# Shaping a minibinder for a thioredoxin family protein

The target is a thioredoxin family protein from Candidatus Cloacimonadota.

Target sequence: MEEIKVLGSGCTKCKMLFDNAKKAAAMSTKPVSVEYVDDIDKILDFGIMVTPALVINKKVVAAGKVLSAQKILEMLN

Starting binder: SEEKRRFREFFLRKIESYKEFFRRRGNERMVKILEKAERVFERAMEEDDDDFDYDAALEFLEWIVRRA

The two are predicted to dock like this:
């Protein structure tokens, strides 16, 4: 199972990235879970000092930027 | 770069000021969160950083403090 986490404060960019992650999950041929994380300690445990951030299978793949659903889908495959 | 060095010094002083504020109020939970944030920030400053977003880091720090 592929796991996507979006780390965010609830800002506009954070919501956009979360929406794009959900779209990418819906486009995927593999089962994909998507979680939004706004717990400060958990975000810091990933080594993040900016939001939003994108985590795929426990690895931070982007921070401080909003990736398109298509780009996220490419990272899942 | 000189800008990165100046920002690092500014940001670390800001974190230390917040840690002292919460320490004086007995909020050890927030002090520990800020200590962790400081370590994460210092590691970020050691990496290749042409595109580090200083404003986003400040916004994130203020978000942490606001949730205290």
């Amino acid at each position: 199972m592929e796991e996507i986490k979006v780390l965010g404060s609830g800002c506009t960019k954070c919501k956009m990235l979360f929406d794009n992650a959900k779209k990418a999950a819906a486009m995927s041929t593999k089962p994909v879970s998507v979680e939004y994380v706004d717990d400060i300690d958990k975000i810091l445990d990933f080594g993040i000092m900016v939001t939003p951030a994108l985590v795929i299978n426990k690895k931070v793949v982007a921070a401080g930027k909003v990736l398109s659903a298509q780009k996220i889908l490419e990272m899942l495959n | 770069s000189e800008e990165k060095r100046r920002f690092r010094e500014f940001f670390l002083r800001k974190i230390e000021s917040y840690k002292e504020f919460f320490r004086r109020r007995g909020n050890e939970r927030m002090v520990k969160i800020l200590e962790k944030a400081e370590r994460v920030f210092e590691r970020a400053m050691e990496e290749d950083d042409d595109d580090f977003d200083y404003d986003a880091a400040l916004e994130f720090l203020e978000w942490i403090v606001r949730r205290a």

All structures and shifts in binding described here are computed predictions, unconfirmed by measurement.

## Helix 3 and its neighbours

Q: With binder changes I15M, F41L, W63A and R67Q, is binding tightened or loosened?

A: Greatly loosened, by prediction, so the starting binder remains the parent sequence. Binder W63 covers target S9, D38, I40 and I43, whereas alanine holds none of them. Binder L41 only grazes target M49, and Q67 leaves target I40. Lost nonpolar packing is the likely cost.

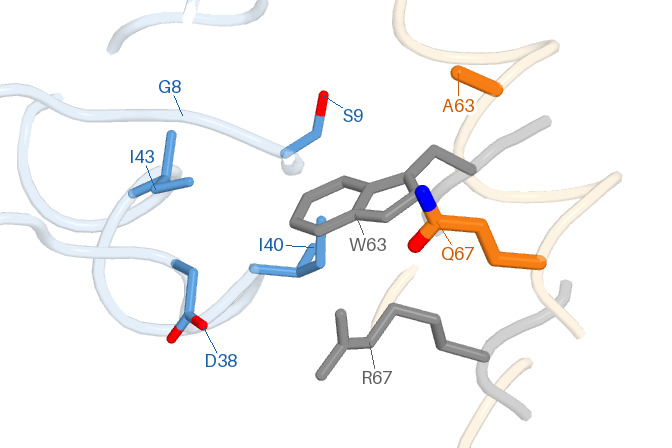
W63A and R67Q near target S9, D38, I40 and I43, with old side chains gray, new ones orange and target residues blue. Each close-up shows one of several predicted models, with close polar atoms joined by dashes; a bond that most other predictions lack is treated as absent in the text.

Q: Do A44I, W63V and R67Q sacrifice binding strength?

A: No, predicted strength is about preserved, and the parent sequence stays. Binder V63 keeps only target S9, but I44 reaches target I48 and M49, which alanine does not. Gain and loss may cancel.

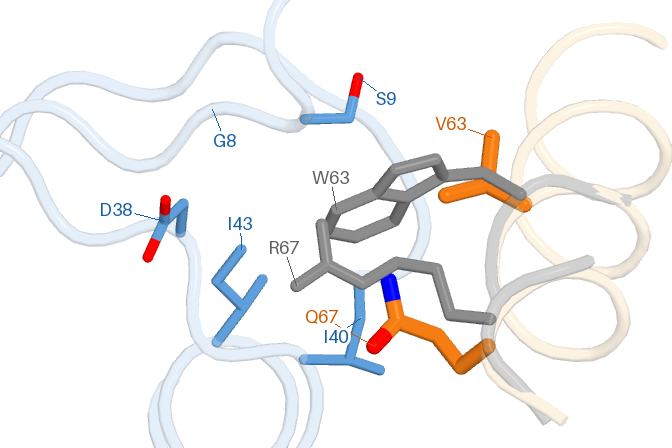
W63V and R67Q beside target S9, D38, I40 and I43.

Q: Are A56F, A57M, F60L and I64S a help, a hindrance, or neither?

A: A predicted hindrance. Binder F60 lies across target I43, L44, M49, V50 and T51; leucine shifts toward target I40 and gives up L44, M49 and V50. Binder M57 picks up target M49 and V50, apparently without compensating, while binder W63 and R67 lose target I40.

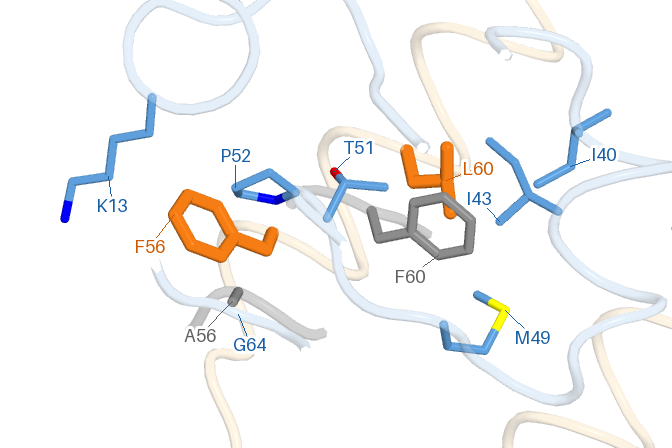
F60L and A56F among target I40, I43, M49 and T51.

Q: In what direction, if any, do F11L, A57R, F60L and R67H move binding?

A: Downward, as modelled. This time binder L60 loses target I43 and L44, and L11 loses target M49. Binder R57 brings a charge against target M49 and V50, probably a poor match for their oily side chains.

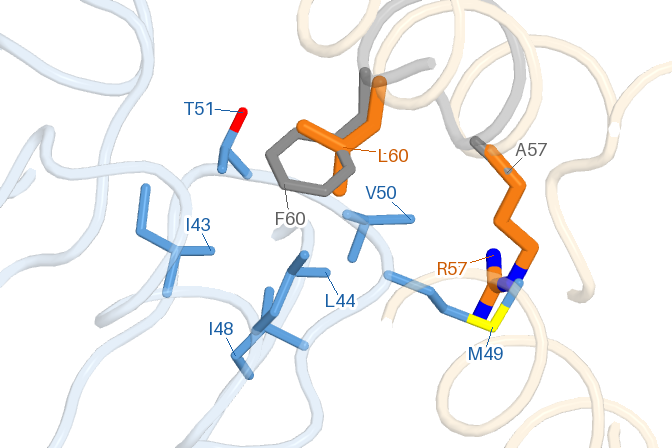
F60L and A57R against target I43, L44, M49 and V50.

## Helix 2 and the rim of the site

Q: What's the binding verdict on I33L, V40F and I64N?

A: Unfavorable: much weaker predicted binding, with no reliable bound structure. Binder V40 nestles against target L44, G47, I48 and M49, where a ring may not fit. Binder N64 also replaces a nonpolar partner of target I40 with a polar one.

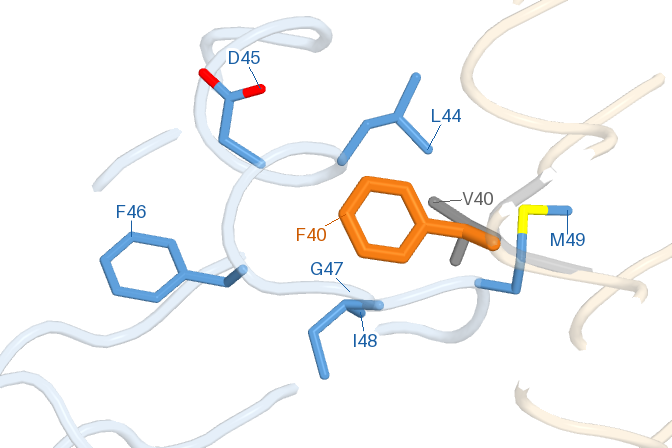
V40F laid onto the parent sequence's pose, near target L44, G47, I48 and M49.

Q: Does the mutant with E42N, E47N, A56L and W63V outperform the parent sequence at binding?

A: Yes, it is predicted to, and it becomes the parent sequence. Binder L56 keeps target V50 and extends to G64. Binder V63 retains only target S9, but R67 gains a hydrogen bond to that residue's backbone, and binder F52 meets target V50. Neither asparagine makes steady contact. Better coverage around target V50 may help, though no change is tested alone.

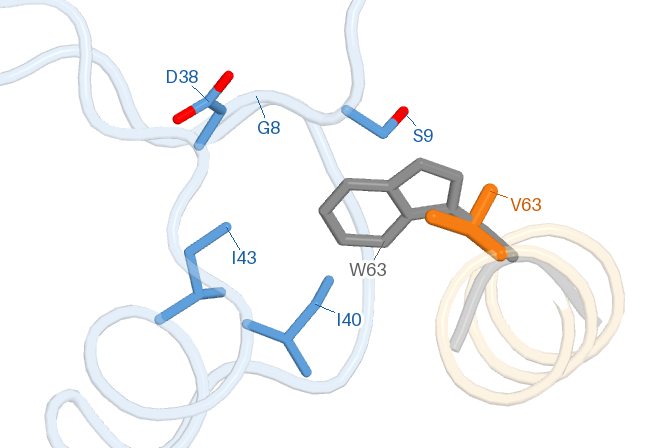
W63V beside target S9, D38, I40 and I43.

Q: With I33V, L61V and R67N, is binding tightened or loosened?

A: Loosened, the prediction suggests. Binder N67 lacks arginine's hydrogen bonds to the target backbone at S9 and D38, and the shorter V61 nearly lets go of target M49. Either loss could matter.

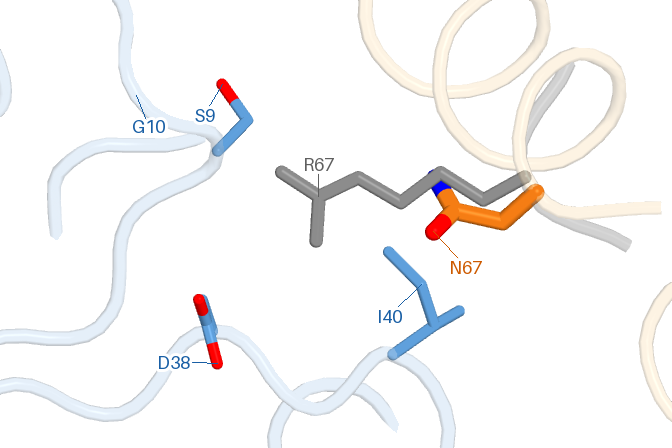
R67N near target S9, D38 and I40.

Q: Do F52L, V63S and R67Q sacrifice binding strength?

A: No, computed strength is about the same, and the changes are not kept. Binder Q67 also lacks those hydrogen bonds but stays against target I40, while binder L52 and S63 merely brush the target. These rim contacts seem negotiable, perhaps because binder F60 gains target L44 and V50.

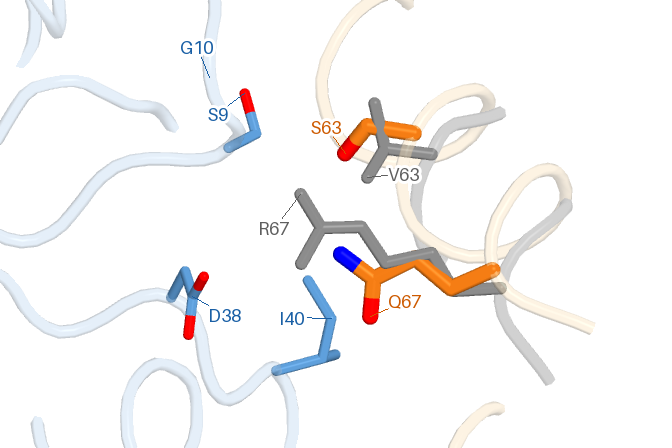
R67Q and V63S near target S9, D38 and I40.

## The hydrophobic centre

Q: Are A37P, L56W and F60L a help, a hindrance, or neither?

A: A severe hindrance in the prediction, which cannot place the binder with confidence. Binder A37 rests on target L44 and M49, and proline there could distort helix 2. Tryptophan may also crowd target V50 and G64, and the binder's central ring is gone.

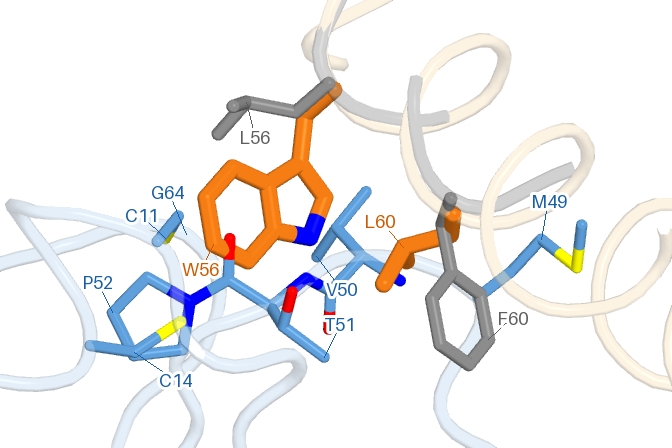
F60L and L56W laid onto the parent sequence's pose, near target M49, V50, T51 and G64.

Q: In what direction, if any, do V40L, D51E and D53W move binding?

A: Sharply downward, as computed. Binder L40 keeps target L44 and G47 but loses I48 and M49, suggesting that compact valine fits better. Binder W53 gains target V50 as F52 loses it, so the added bulk may simply trade one contact for another.

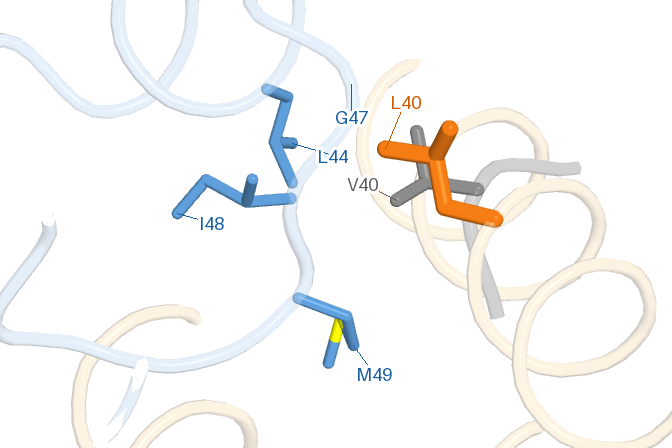
V40L against target L44, G47, I48 and M49.

Q: What's the binding verdict on L56V, F60R and R67Y?

A: Unfavorable: far weaker modelled binding, and no dependable bound arrangement. Binder F60 covers target I40, I43, M49 and T51 in the parent sequence. Burying arginine's charge on that largely nonpolar surface is probably costly.

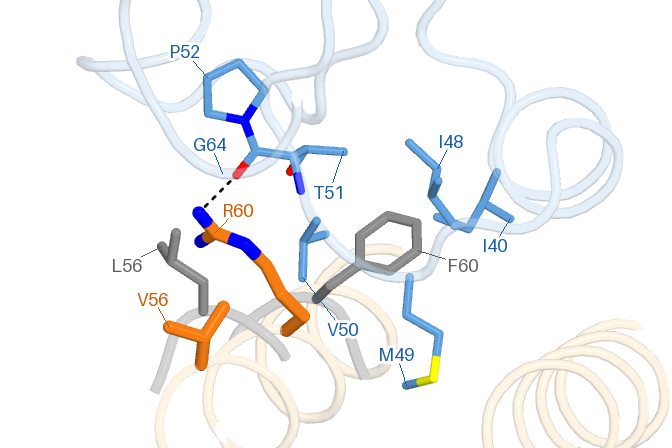
F60R and L56V with target I40, M49, V50, T51 and G64.

Q: Does the mutant with F41W, F52Y, L56I and F60Q outperform the parent sequence?

A: No, it is expected to underperform badly, and its placement is uncertain. Glutamine is uncharged but still polar, and likely a poor substitute for a ring against target I43 and M49. The other changes reshape the binder near target M49 and V50 and may contribute.

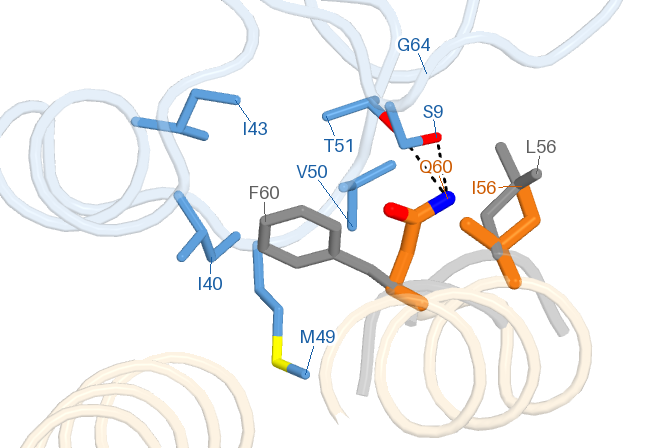
F60Q and L56I with target I40, I43, M49 and V50.

Q: With A37T, V40F, V63M and R67H, is binding tightened or loosened?

A: Loosened a great deal, by prediction, with no trustworthy complex. Binder A37 and V40 both sit against target L44 and M49, so enlarging them plausibly pushes helix 2 away.

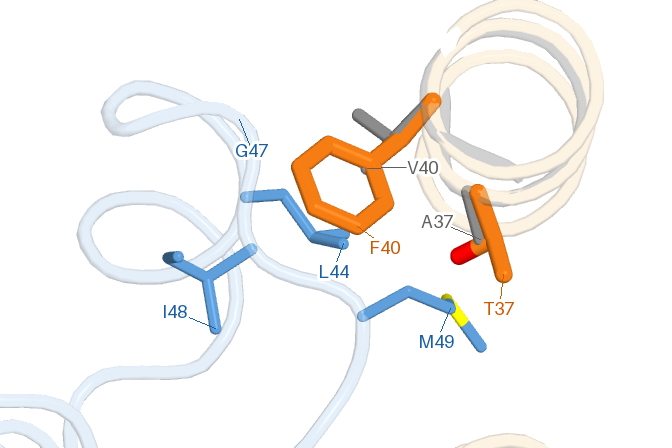
V40F and A37T laid onto the parent sequence's pose, near target L44, G47, I48 and M49.

Q: Do K36E, F52R, L56M and F60L sacrifice binding strength?

A: Yes, much predicted strength is sacrificed, and no clear binding position emerges. Binder K36 forms salt bridges with target D41 and D45, which glutamate would be expected to repel. Losing the rings of binder F52 and F60 may compound this.

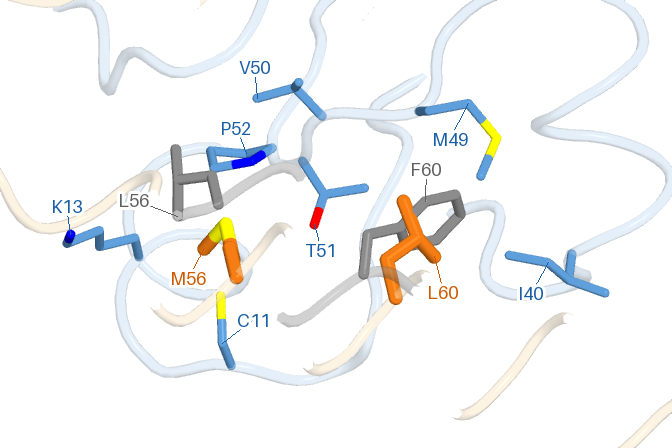
F60L and L56M with target I40, M49, V50 and T51.

## Around the target's I48 to T51 loop

Q: Are A44I, F52L and R67Q a help, a hindrance, or neither?

A: A predicted help, and this mutant becomes the parent sequence. Binder I44 adds packing against target I48 and M49, and F60 gains target V50. F52L and R67Q are neutral alongside V63S, which points toward the isoleucine without isolating it. In the earlier A44I mutant, losing binder W63 may mask the benefit.

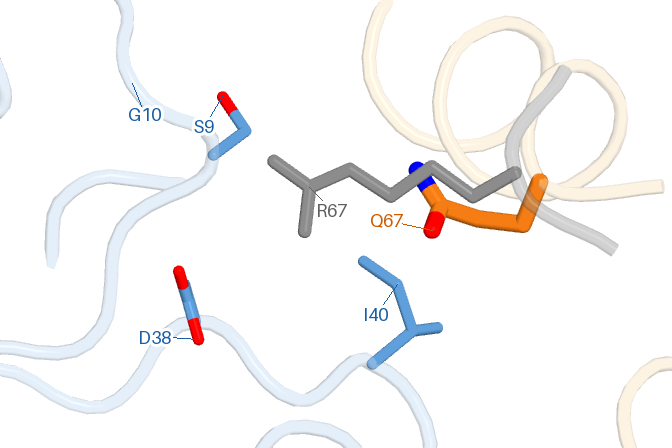
R67Q near target S9, D38 and I40.

Q: In what direction, if any, do K14R, L52F and L56A move binding?

A: Steeply downward, as modelled. Binder A56 still meets target V50 but no longer reaches G64, while binder F52 only skims target M49 and R14 makes no steady contact. Leucine's reach probably matters, although the contacts hardly explain so large a drop.

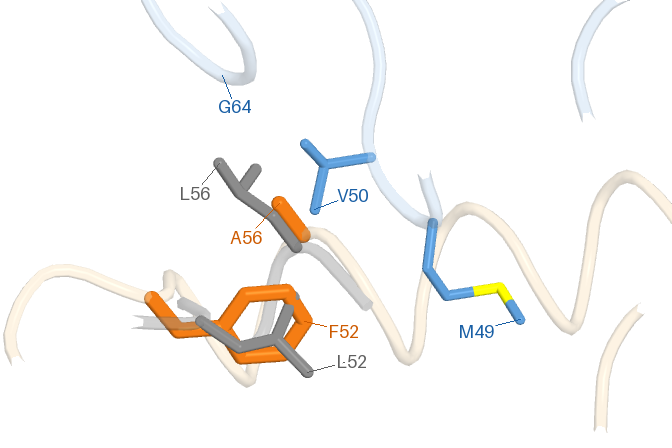
L56A and L52F beside target M49, V50 and G64.

Q: What's the binding verdict on A37Y, F41L, D53W and A57I?

A: Unfavorable: much weaker computed binding. Binder Y37 and I57 now press on target M49, but binder F11 loses it, and V40 and I44 lose target I48. The extra bulk seems to displace existing packing.

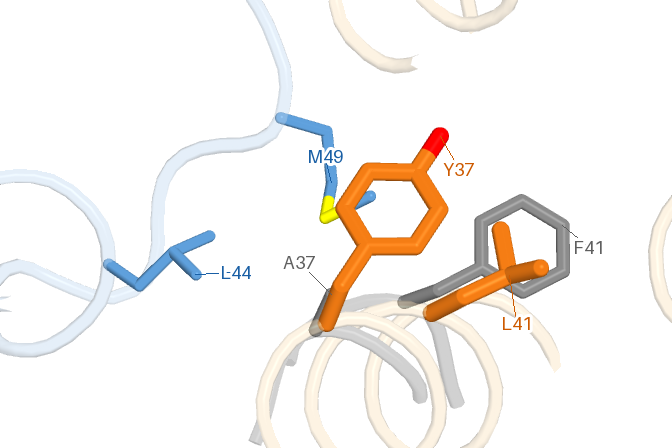
A37Y and F41L against target L44 and M49.

Q: Does the mutant with I33L, L56E and F60L outperform the parent sequence?

A: No, it is predicted to underperform. Binder E56 forms a salt bridge with target K13 but loses G64, and L60 retains only target M49 and V50. Neither the charge pair nor binder L33's firmer contact with target I40 and D41 appears to repay the lost packing.

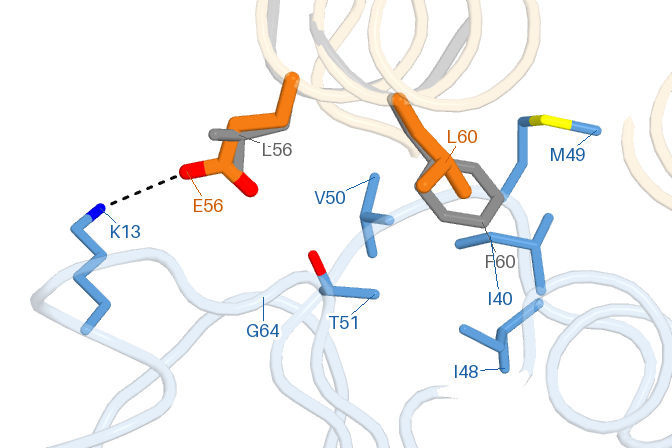
F60L and L56E with target K13, M49, V50 and G64.

## What the target wants

The best design carries E42N, A44I, E47N, F52L, A56L, W63V and R67Q. It is predicted to bind far better than the starting binder, with a confidently modelled interface.

Final binder: SEEKRRFREFFLRKIESYKEFFRRRGNERMVKILEKAERVFNRIMENDDDDLDYDLALEFLEVIVRQA

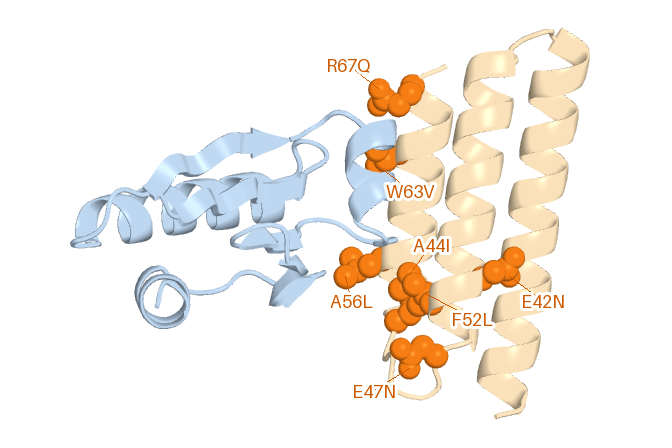
The whole final complex, with the target pale blue, the binder pale orange and side chains that differ from the start as orange spheres.

The predictions favor closely fitted nonpolar coverage of target I40, I43, L44 and the I48 to T51 loop. Binder F60 spans the centre, and every mutant replacing it fares worse, though always with other changes present. Around it, they favor binder L56 against target V50 and G64, I44 against target I48 and M49, F11 and F41 on target M49, and I64 on target I40.

On binder helix 2, they favor small A37, compact V40 and a positive K36 facing target D41 and D45. The rim looks more tolerant: valine serves at binder position 63, and glutamine at 67.

The predictions argue against bulk at binder positions 37 and 40, proline at 37, a negative charge at 36, a shortened side chain at 56, and smaller or polar replacements at 60 and 64.